Engineer: This site mixes acidic and basic side chains with a few hydrophobic ones, spread over helices and loops. How does a nanobody satisfy such a surface, given that burying a polar group without a partner costs energy? The target is a core-binding (CB) domain-containing protein from Actinomycetes.

Target: MVGDEYYPDHLLPVIREQEVRYRRFAELREQVLLEYGYNTARAYWGDLEDVFRWAVERDKDVLALTEKDVKQYIALLRRRKYSHNTIRRHVTTLRKLYDELISRGHRNDNPAKRVIVTSVATKPNAV

Starting nanobody: DVQLVESGGGLVQPGGSLRLSCAASESIQSTLRMAWYRQGPGEQRELVAVISSSGVTAYADSVKGRFTISRDNAKNMVYLLMSNLRPEDTAVYYCNRNNRDPWGQGTQVTVSS

Predicted starting complex, target first:
Amino acid sequence: MVGDEYYPDHLLPVIREQEVRYRRFAELREQVLLEYGYNTARAYWGDLEDVFRWAVERDKDVLALTEKDVKQYIALLRRRKYSHNTIRRHVTTLRKLYDELISRGHRNDNPAKRVIVTSVATKPNAV
Amino acid sequence: DVQLVESGGGLVQPGGSLRLSCAASESIQSTLRMAWYRQGPGEQRELVAVISSSGVTAYADSVKGRFTISRDNAKNMVYLLMSNLRPEDTAVYYCNRNNRDPWGQGTQVTVSS
Repeated sequence: MVGDEYYPDHLLPVIREQEVRYRRFAELREQVLLEYGYNTARAYWGDLEDVFRWAVERDKDVLALTEKDVKQYIALLRRRKYSHNTIRRHVTTLRKLYDELISRGHRNDNPAKRVIVTSVATKPNAV
Repeated sequence: DVQLVESGGGLVQPGGSLRLSCAASESIQSTLRMAWYRQGPGEQRELVAVISSSGVTAYADSVKGRFTISRDNAKNMVYLLMSNLRPEDTAVYYCNRNNRDPWGQGTQVTVSS
């Protein structure tokens, strides 16, 4: 069997696209982080890795998210009980990612631009 | 769940052409893979064509060179242009997000004289 191209041959080009998308995402992530100090860059790196994993799990293209997708991701972060400030950092990081995509001509809108993180998710201290 | 509604099927003579449409109830912009499947009488549903968000396509060997999948994210539409149709292409055709959604009713394609 030459090349293991396989058994469903009709899927292989689409399956391999996942690897190309991860490399492109990683390059964009590095570009976004160039202007920040170490601690900020480390936090933003984690934020971007998390959204990528979320997108992969749901068969979504992380570079093509819509505003609705971003709101769904934010809802997930609230279910994880992340603080208001942590969620705001995730939204800020997403805005920067999509601004970079716009500057490269890969899209013409920022799906995180108008997303508002409210403080209502903060829980009262019961103890 | 995105609802997917197939249309464009019908009766066509061998060698003829049809264009199937799939209308999505929500944006498919961020959907990585959209696909067409088909199921003949008494047969298992089989993958016919798939298209990625970046436009990469793949086809079953039985339809290569005859079928073309495309997507229009702005209109939330996926298409299957079928050319040089054969009797063995007779089936109900379904659109799906890479086998992730409940199956719709599909659209019947019948290739017969």

Analyst: The effect of each swap is inferred from a model's assessment of the interface, so structures and outcomes alike are computed, not measured. Numbering runs sequentially along each chain, without an antibody scheme.

At the start, the nanobody's CDR1 lies along the target's loop around D59 to T66, reaching the neighboring K68 and D69. CDR2 mainly meets the target helix carrying P13, V14 and E17, while framework L47 rests against the target's H10 and L11. Each trial is compared with the parent, the best design so far.

Engineer: What does L32G+S54M do, in CDR1 and CDR2?

Analyst: Predicted binding is greatly reduced, and the model cannot place the nanobody reliably. In the parent, L32 packs against the target's D59 and K60 and shares a backbone hydrogen bond with D59, while S54 hydrogen-bonds to the target's E17. Glycine removes the packing side chain and methionine removes the hydroxyl. Either could be responsible.

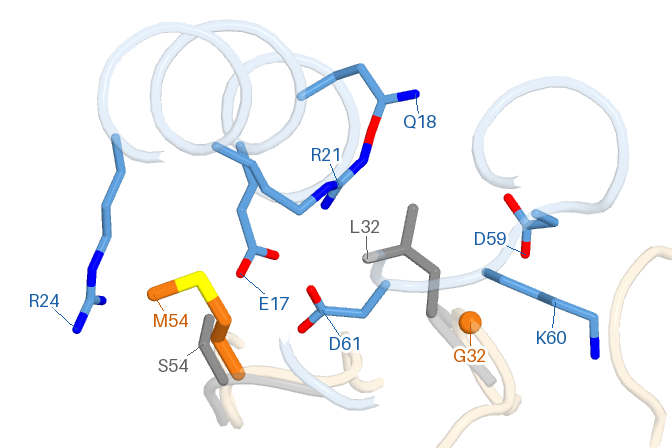
L32G+S54M overlaid on the parent's pose near target E17, D59 and K60, with old side chains gray, new ones orange and target residues blue. Only one of the repeated predictions is pictured each time, with dashes for its possible hydrogen bonds; some don't hold up in repeat predictions, and the text doesn't count them.

Engineer: And R100K, in CDR3?

Analyst: It is predicted to be tolerated, without gain, so the parent stays. R100 only grazes the target's E57, R58 and D59. Lysine forms a salt bridge with D59, but the binder's R33 loses its own bridge to that residue. One ion pair seems simply to replace another.

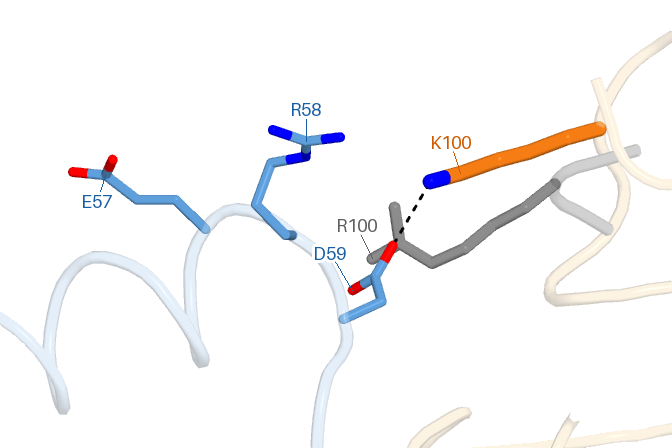
R100K beside target E57, R58 and D59.

Engineer: What about R33H, in CDR1?

Analyst: Computed binding goes up, and this becomes the parent. R33 packs on the target's V14 and forms a salt bridge with D59. Histidine keeps the V14 contact, packs against D59, and hydrogen-bonds to it through both side chain and backbone. The binder's S53 also gains a hydrogen bond to the target's R21. A compact polar ring may fit here better than a long charged chain.

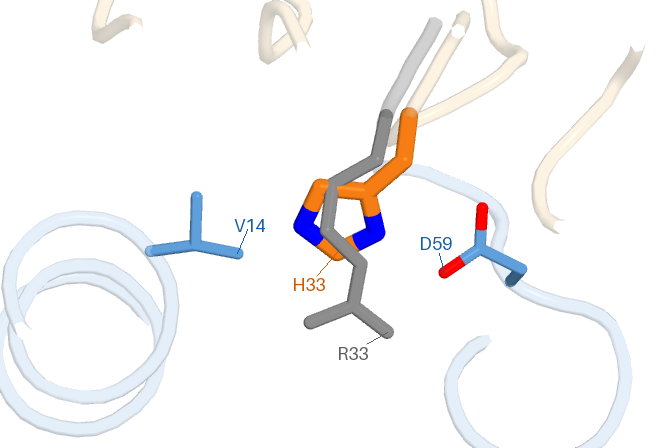
R33H with target V14 and D59.

Engineer: How does Y59K fare, in CDR2?

Analyst: Predicted binding is essentially unchanged, and the swap is not kept. Tyrosine and lysine alike merely brush the target's H10, so the side chain probably has little to gain or lose.

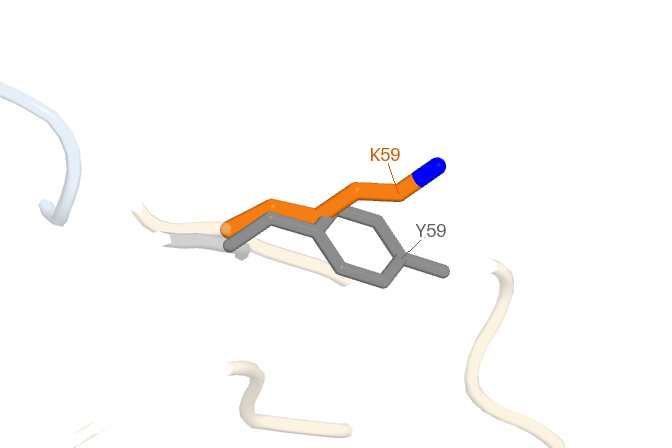
Y59K, with no target residue near enough to be drawn.

Engineer: What happens with Q29F, in CDR1?

Analyst: It is predicted to be severely damaging, leaving no dependable pose. The parent's Q29 hydrogen-bonds to the backbone of the target's A64 and packs on T66. Phenylalanine cannot make that bond, and its rigid ring may also be hard to accommodate.

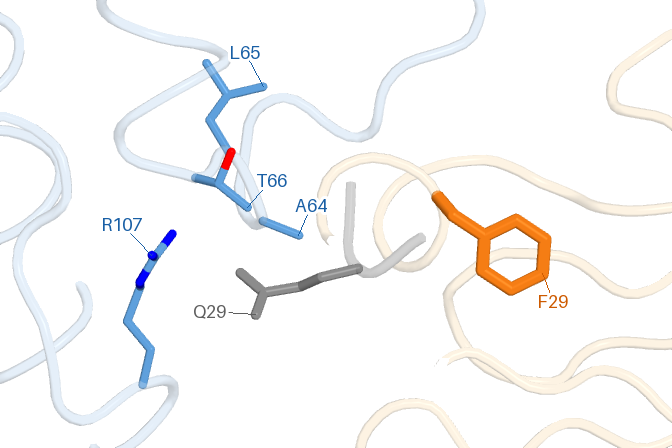
Q29F overlaid on the parent's pose beside target A64, L65 and T66.

Engineer: And S53N, in CDR2?

Analyst: Predicted affinity rises, so N53 joins H33 in the parent. Serine hydrogen-bonds to the target's R21 and D61 and packs on D61. Asparagine keeps the D61 interactions but lacks the R21 bond in this model. An amide can both donate and accept hydrogen bonds, which suits such neighbors, but the contacts do not explain the gain.

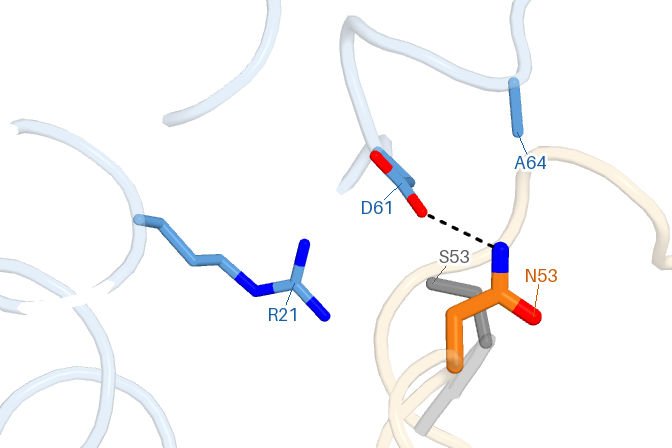
S53N among target R21, D61 and A64.

Engineer: What does Q29H do?

Analyst: Computed binding goes down sharply. Histidine hardly reaches the target's A64, losing glutamine's backbone bond and its packing on T66. A new hydrogen bond from the binder's R100 to the target's E57 backbone does not compensate. With the phenylalanine result, this suggests that the position needs glutamine's reach and flexibility as well as polarity.

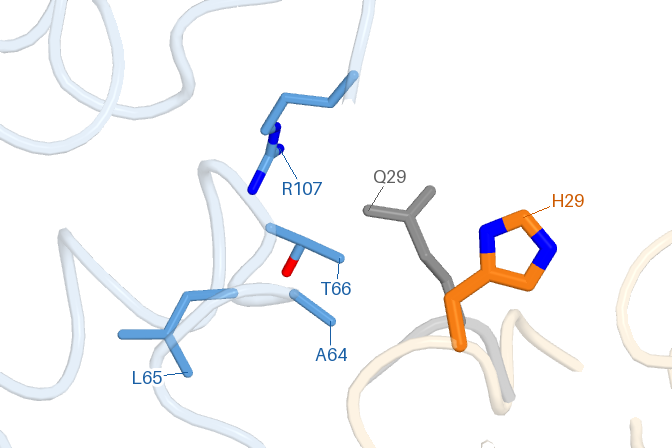
Q29H near target A64, L65 and T66.

Engineer: How about L32K?

Analyst: This swap is expected to hurt badly, and no reliable complex emerges. In this parent, L32 lies against the target's R21, D59 and K60. Lysine would put a positive charge beside basic residues, which may outweigh any attraction to the nearby acids.

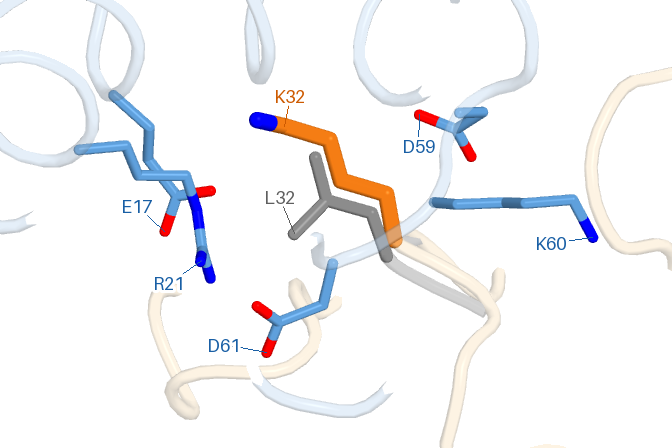
L32K overlaid on the parent's pose near target R21, D59 and K60.

Engineer: And N53L?

Analyst: Predicted affinity falls steeply. Leucine still packs on the target's D61 but cannot hydrogen-bond to it, as serine and asparagine both do. The binder's Q29 also loses its bond to the target's A64, and the binder's R97 comes close to the like-charged target K60. New packing by H33 on target Q18 and L47 on target L11 is not enough. Position 53 appears to need a polar group facing the carboxylate.

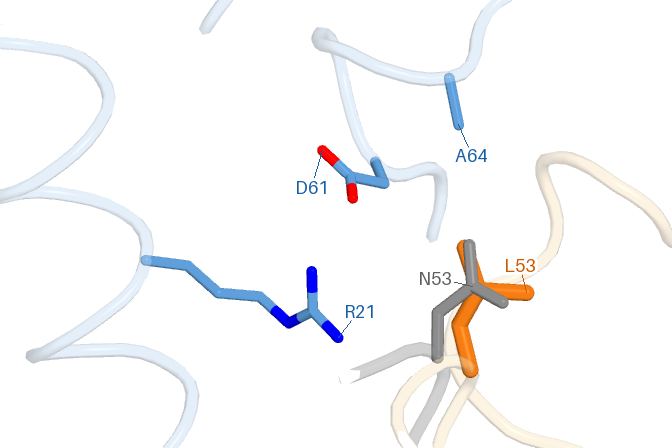
N53L with target R21, D61 and A64.

Engineer: What is the prediction for R100L?

Analyst: Predicted binding is reduced. Arginine sits loosely by the target's E57, R58 and D59, leucine just skims R58 and D59, and the binder's A58 gains packing on the target's L11. These contacts explain little. Since lysine is tolerated, losing a positive charge near the acidic residues is a plausible cause.

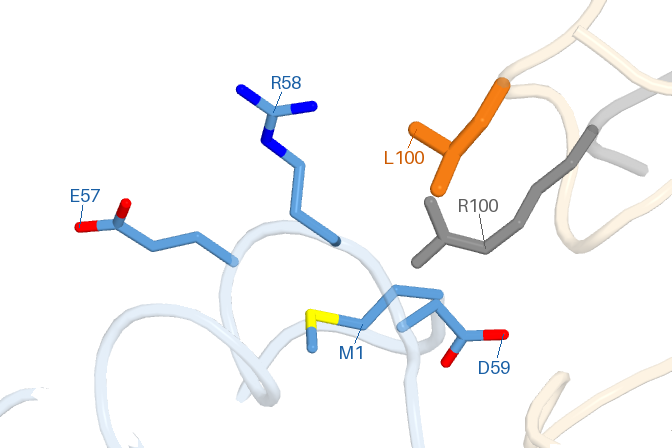
R100L near target E57, R58 and D59.

Engineer: What about S30K+L32Y, both in CDR1?

Analyst: The pair is predicted to be highly damaging, and the binding pose becomes uncertain. The parent's S30 shares a backbone hydrogen bond with the target's D61, packs on L65 and hydrogen-bonds to D69. Nearby, L32 holds the target's D59 backbone. Larger side chains could push the loops apart, though the effects of these swaps cannot be separated.

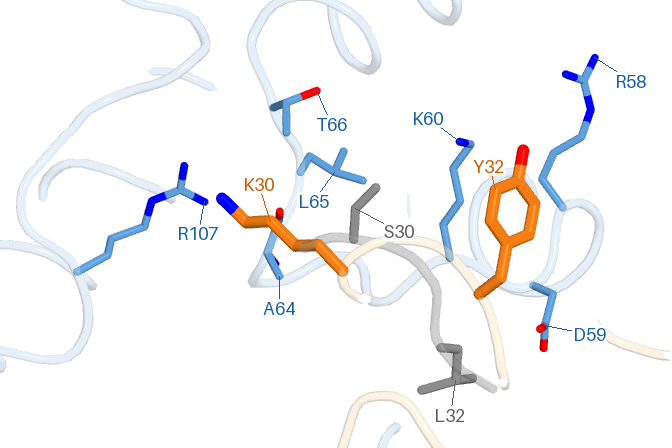
S30K+L32Y overlaid on the parent's pose along target D59, K60, A64 and L65.

Engineer: And S30W+V50M, in CDR1 and CDR2?

Analyst: Computed binding drops a long way, again without a trustworthy pose. Tryptophan replaces the small serine nestled by the target's D61, L65 and D69, whereas V50 has no consistent target contact in this parent. Crowding at position 30 is the likelier explanation, but methionine could also disturb the nanobody.

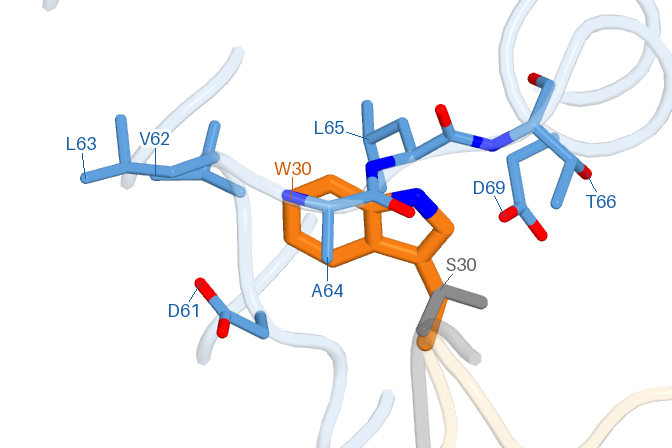
S30W overlaid on the parent's pose near target D61, L65 and D69.

Engineer: How does H33L compare?

Analyst: It is expected to hurt. Leucine keeps the packing on the target's V14 but loses histidine's packing and hydrogen bonds with D59. The binder's L47 and A58 gain contact with target L11, and its V56 with target V14, yet this extra hydrophobic contact apparently cannot replace the polar link.

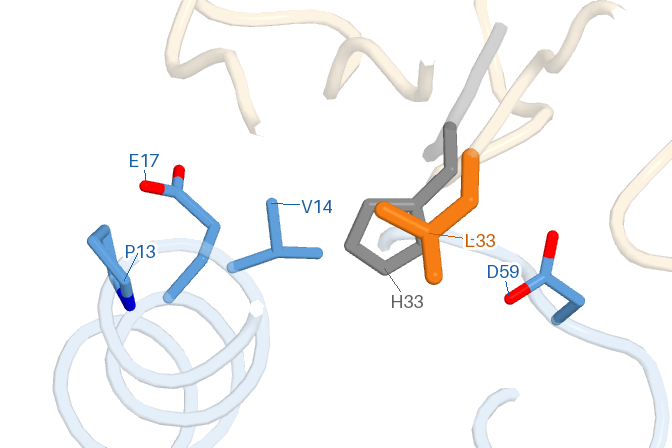
H33L with target V14 and D59.

Engineer: What does L32V+Y59W do, in CDR1 and CDR2?

Analyst: The combination is predicted to be advantageous, and both swaps enter the parent. V32 keeps leucine's backbone bond to the target's D59 and its packing on R21, D59 and K60, and adds packing on D61. Where Y59 has no stable contact, W59 hydrogen-bonds through its backbone to the target's H10. The binder's V56 and A58 also settle against the target's V14 and L11, respectively. A shorter hydrophobic side chain may let CDR1 sit closer, but neither swap can be credited alone.

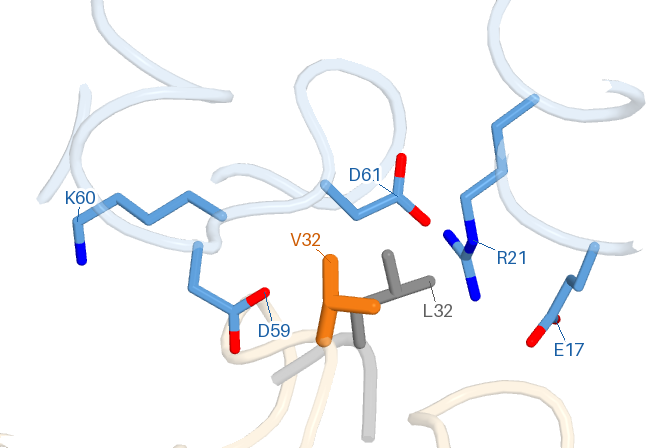
L32V among target R21, D59, K60 and D61.

Engineer: And R100Q?

Analyst: Predicted affinity falls markedly. In the current parent, R100 hydrogen-bonds to the backbone of the target's E57 and packs on R58. Glutamine makes only glancing contact with R58 and D59. Taken with lysine and leucine, this points to a preference for a long, positively charged side chain.

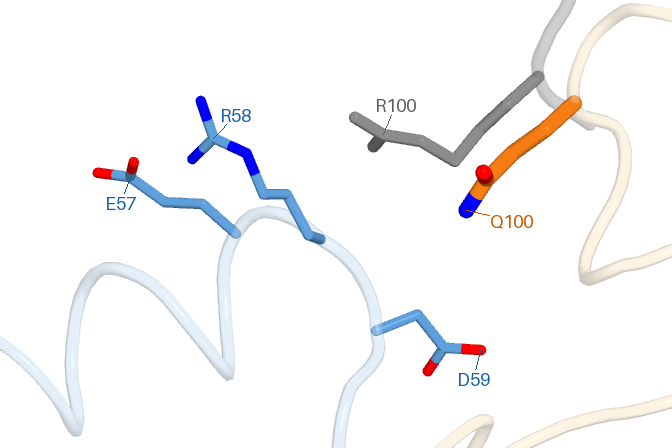
R100Q beside target E57, R58 and D59.

Engineer: What about H33R, which restores the starting residue?

Analyst: Computed binding goes down. Arginine keeps the packing on the target's V14 and D59 and the backbone bond to D59, with a salt bridge replacing histidine's side-chain hydrogen bond. The contacts alone do not account for the loss, but histidine is now preferred in both backgrounds. A salt bridge is not automatically worth more than a hydrogen bond.

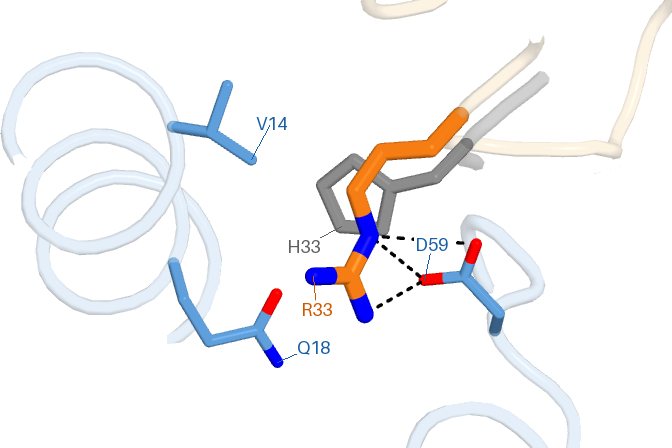
H33R near target V14, Q18 and D59.

Engineer: How does H33N+T57M fare, in CDR1 and CDR2?

Analyst: Predicted binding is strongly reduced. Asparagine retains only the backbone bond to the target's D59, giving up the side-chain bond and the packing on V14 and D59. T57 lightly touches the target's P13 and V14, while methionine makes no lasting contact. The binder's R100 also comes off the target's R58. Losing the ring may matter most, but this trial does not isolate it.

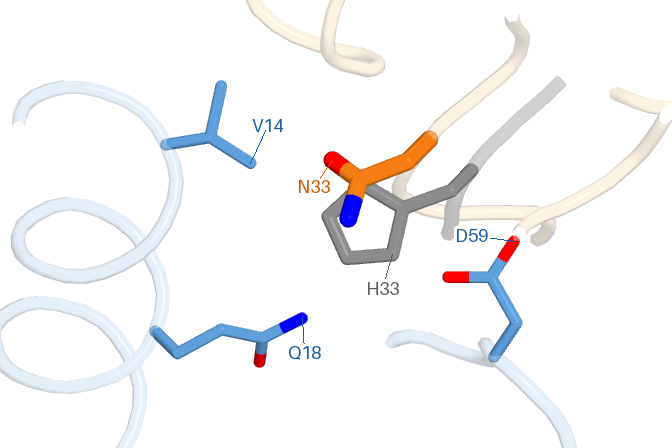
H33N near target V14, Q18 and D59.

Engineer: And E26L, in CDR1?

Analyst: It is expected to hurt severely, with no credible pose remaining. E26 forms a salt bridge with the target's K68, which leucine cannot do. That ion pair probably helps secure this end of CDR1.

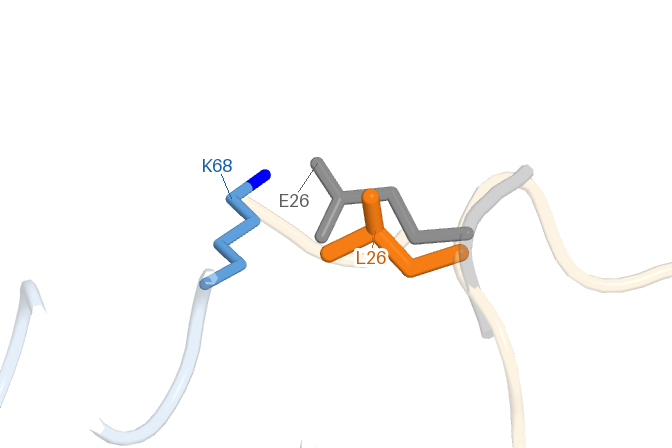
E26L overlaid on the parent's pose beside target K68.

Engineer: Which design comes out best overall?

Analyst: The one carrying L32V+R33H+S53N+Y59W. Its predicted binding is greatly improved over the start, and its interface is modelled with confidence.

Final nanobody: DVQLVESGGGLVQPGGSLRLSCAASESIQSTVHMAWYRQGPGEQRELVAVISNSGVTAWADSVKGRFTISRDNAKNMVYLLMSNLRPEDTAVYYCNRNNRDPWGQGTQVTVSS

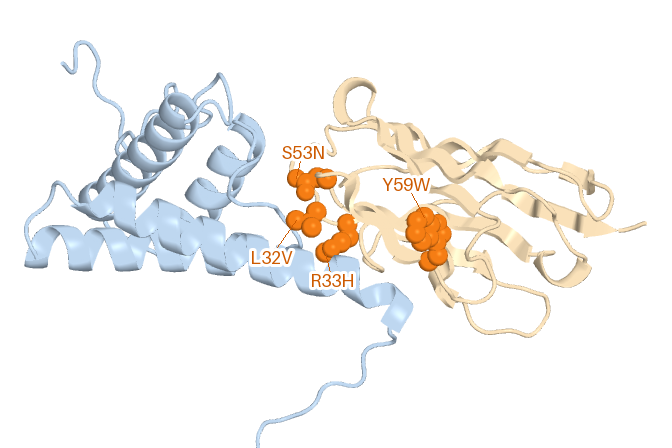
The whole final complex, with the target pale blue, the binder pale orange and side chains that differ from the start as orange spheres.

Engineer: So what does this target want from a binder?

Analyst: The predictions favor a CDR1 fitted closely to the target's loop. That means acidic E26 for the target's K68, flexible Q29 for its A64 backbone, and probably a small polar residue at 30 for its D69. Position 32 suits a modest hydrophobic side chain, with the backbones at 30 and 32 bonding to target D61 and D59. At 33, histidine is favored, joining packing on target V14 with hydrogen bonding to D59.

In CDR2, asparagine is preferred at 53, where it bonds to both target R21 and D61 in the final model. S52 and S54 offer hydroxyls to target E17, and V56 and A58 cover the hydrophobic patch of target L11, P13 and V14, though none of these binder positions is tested alone. Binder position 59 looks more permissive, with tryptophan favored only alongside V32. In CDR3, position 100 prefers a positive charge near target E57 and D59.

The predictions argue against rings at 29, lysine at 32, neutral replacements at 100 and, less certainly, bulk at 30 or glycine or tyrosine at 32. They also consistently disfavor replacing the polar partners at 26, 33 and 53 with leucine, even where new packing appears elsewhere.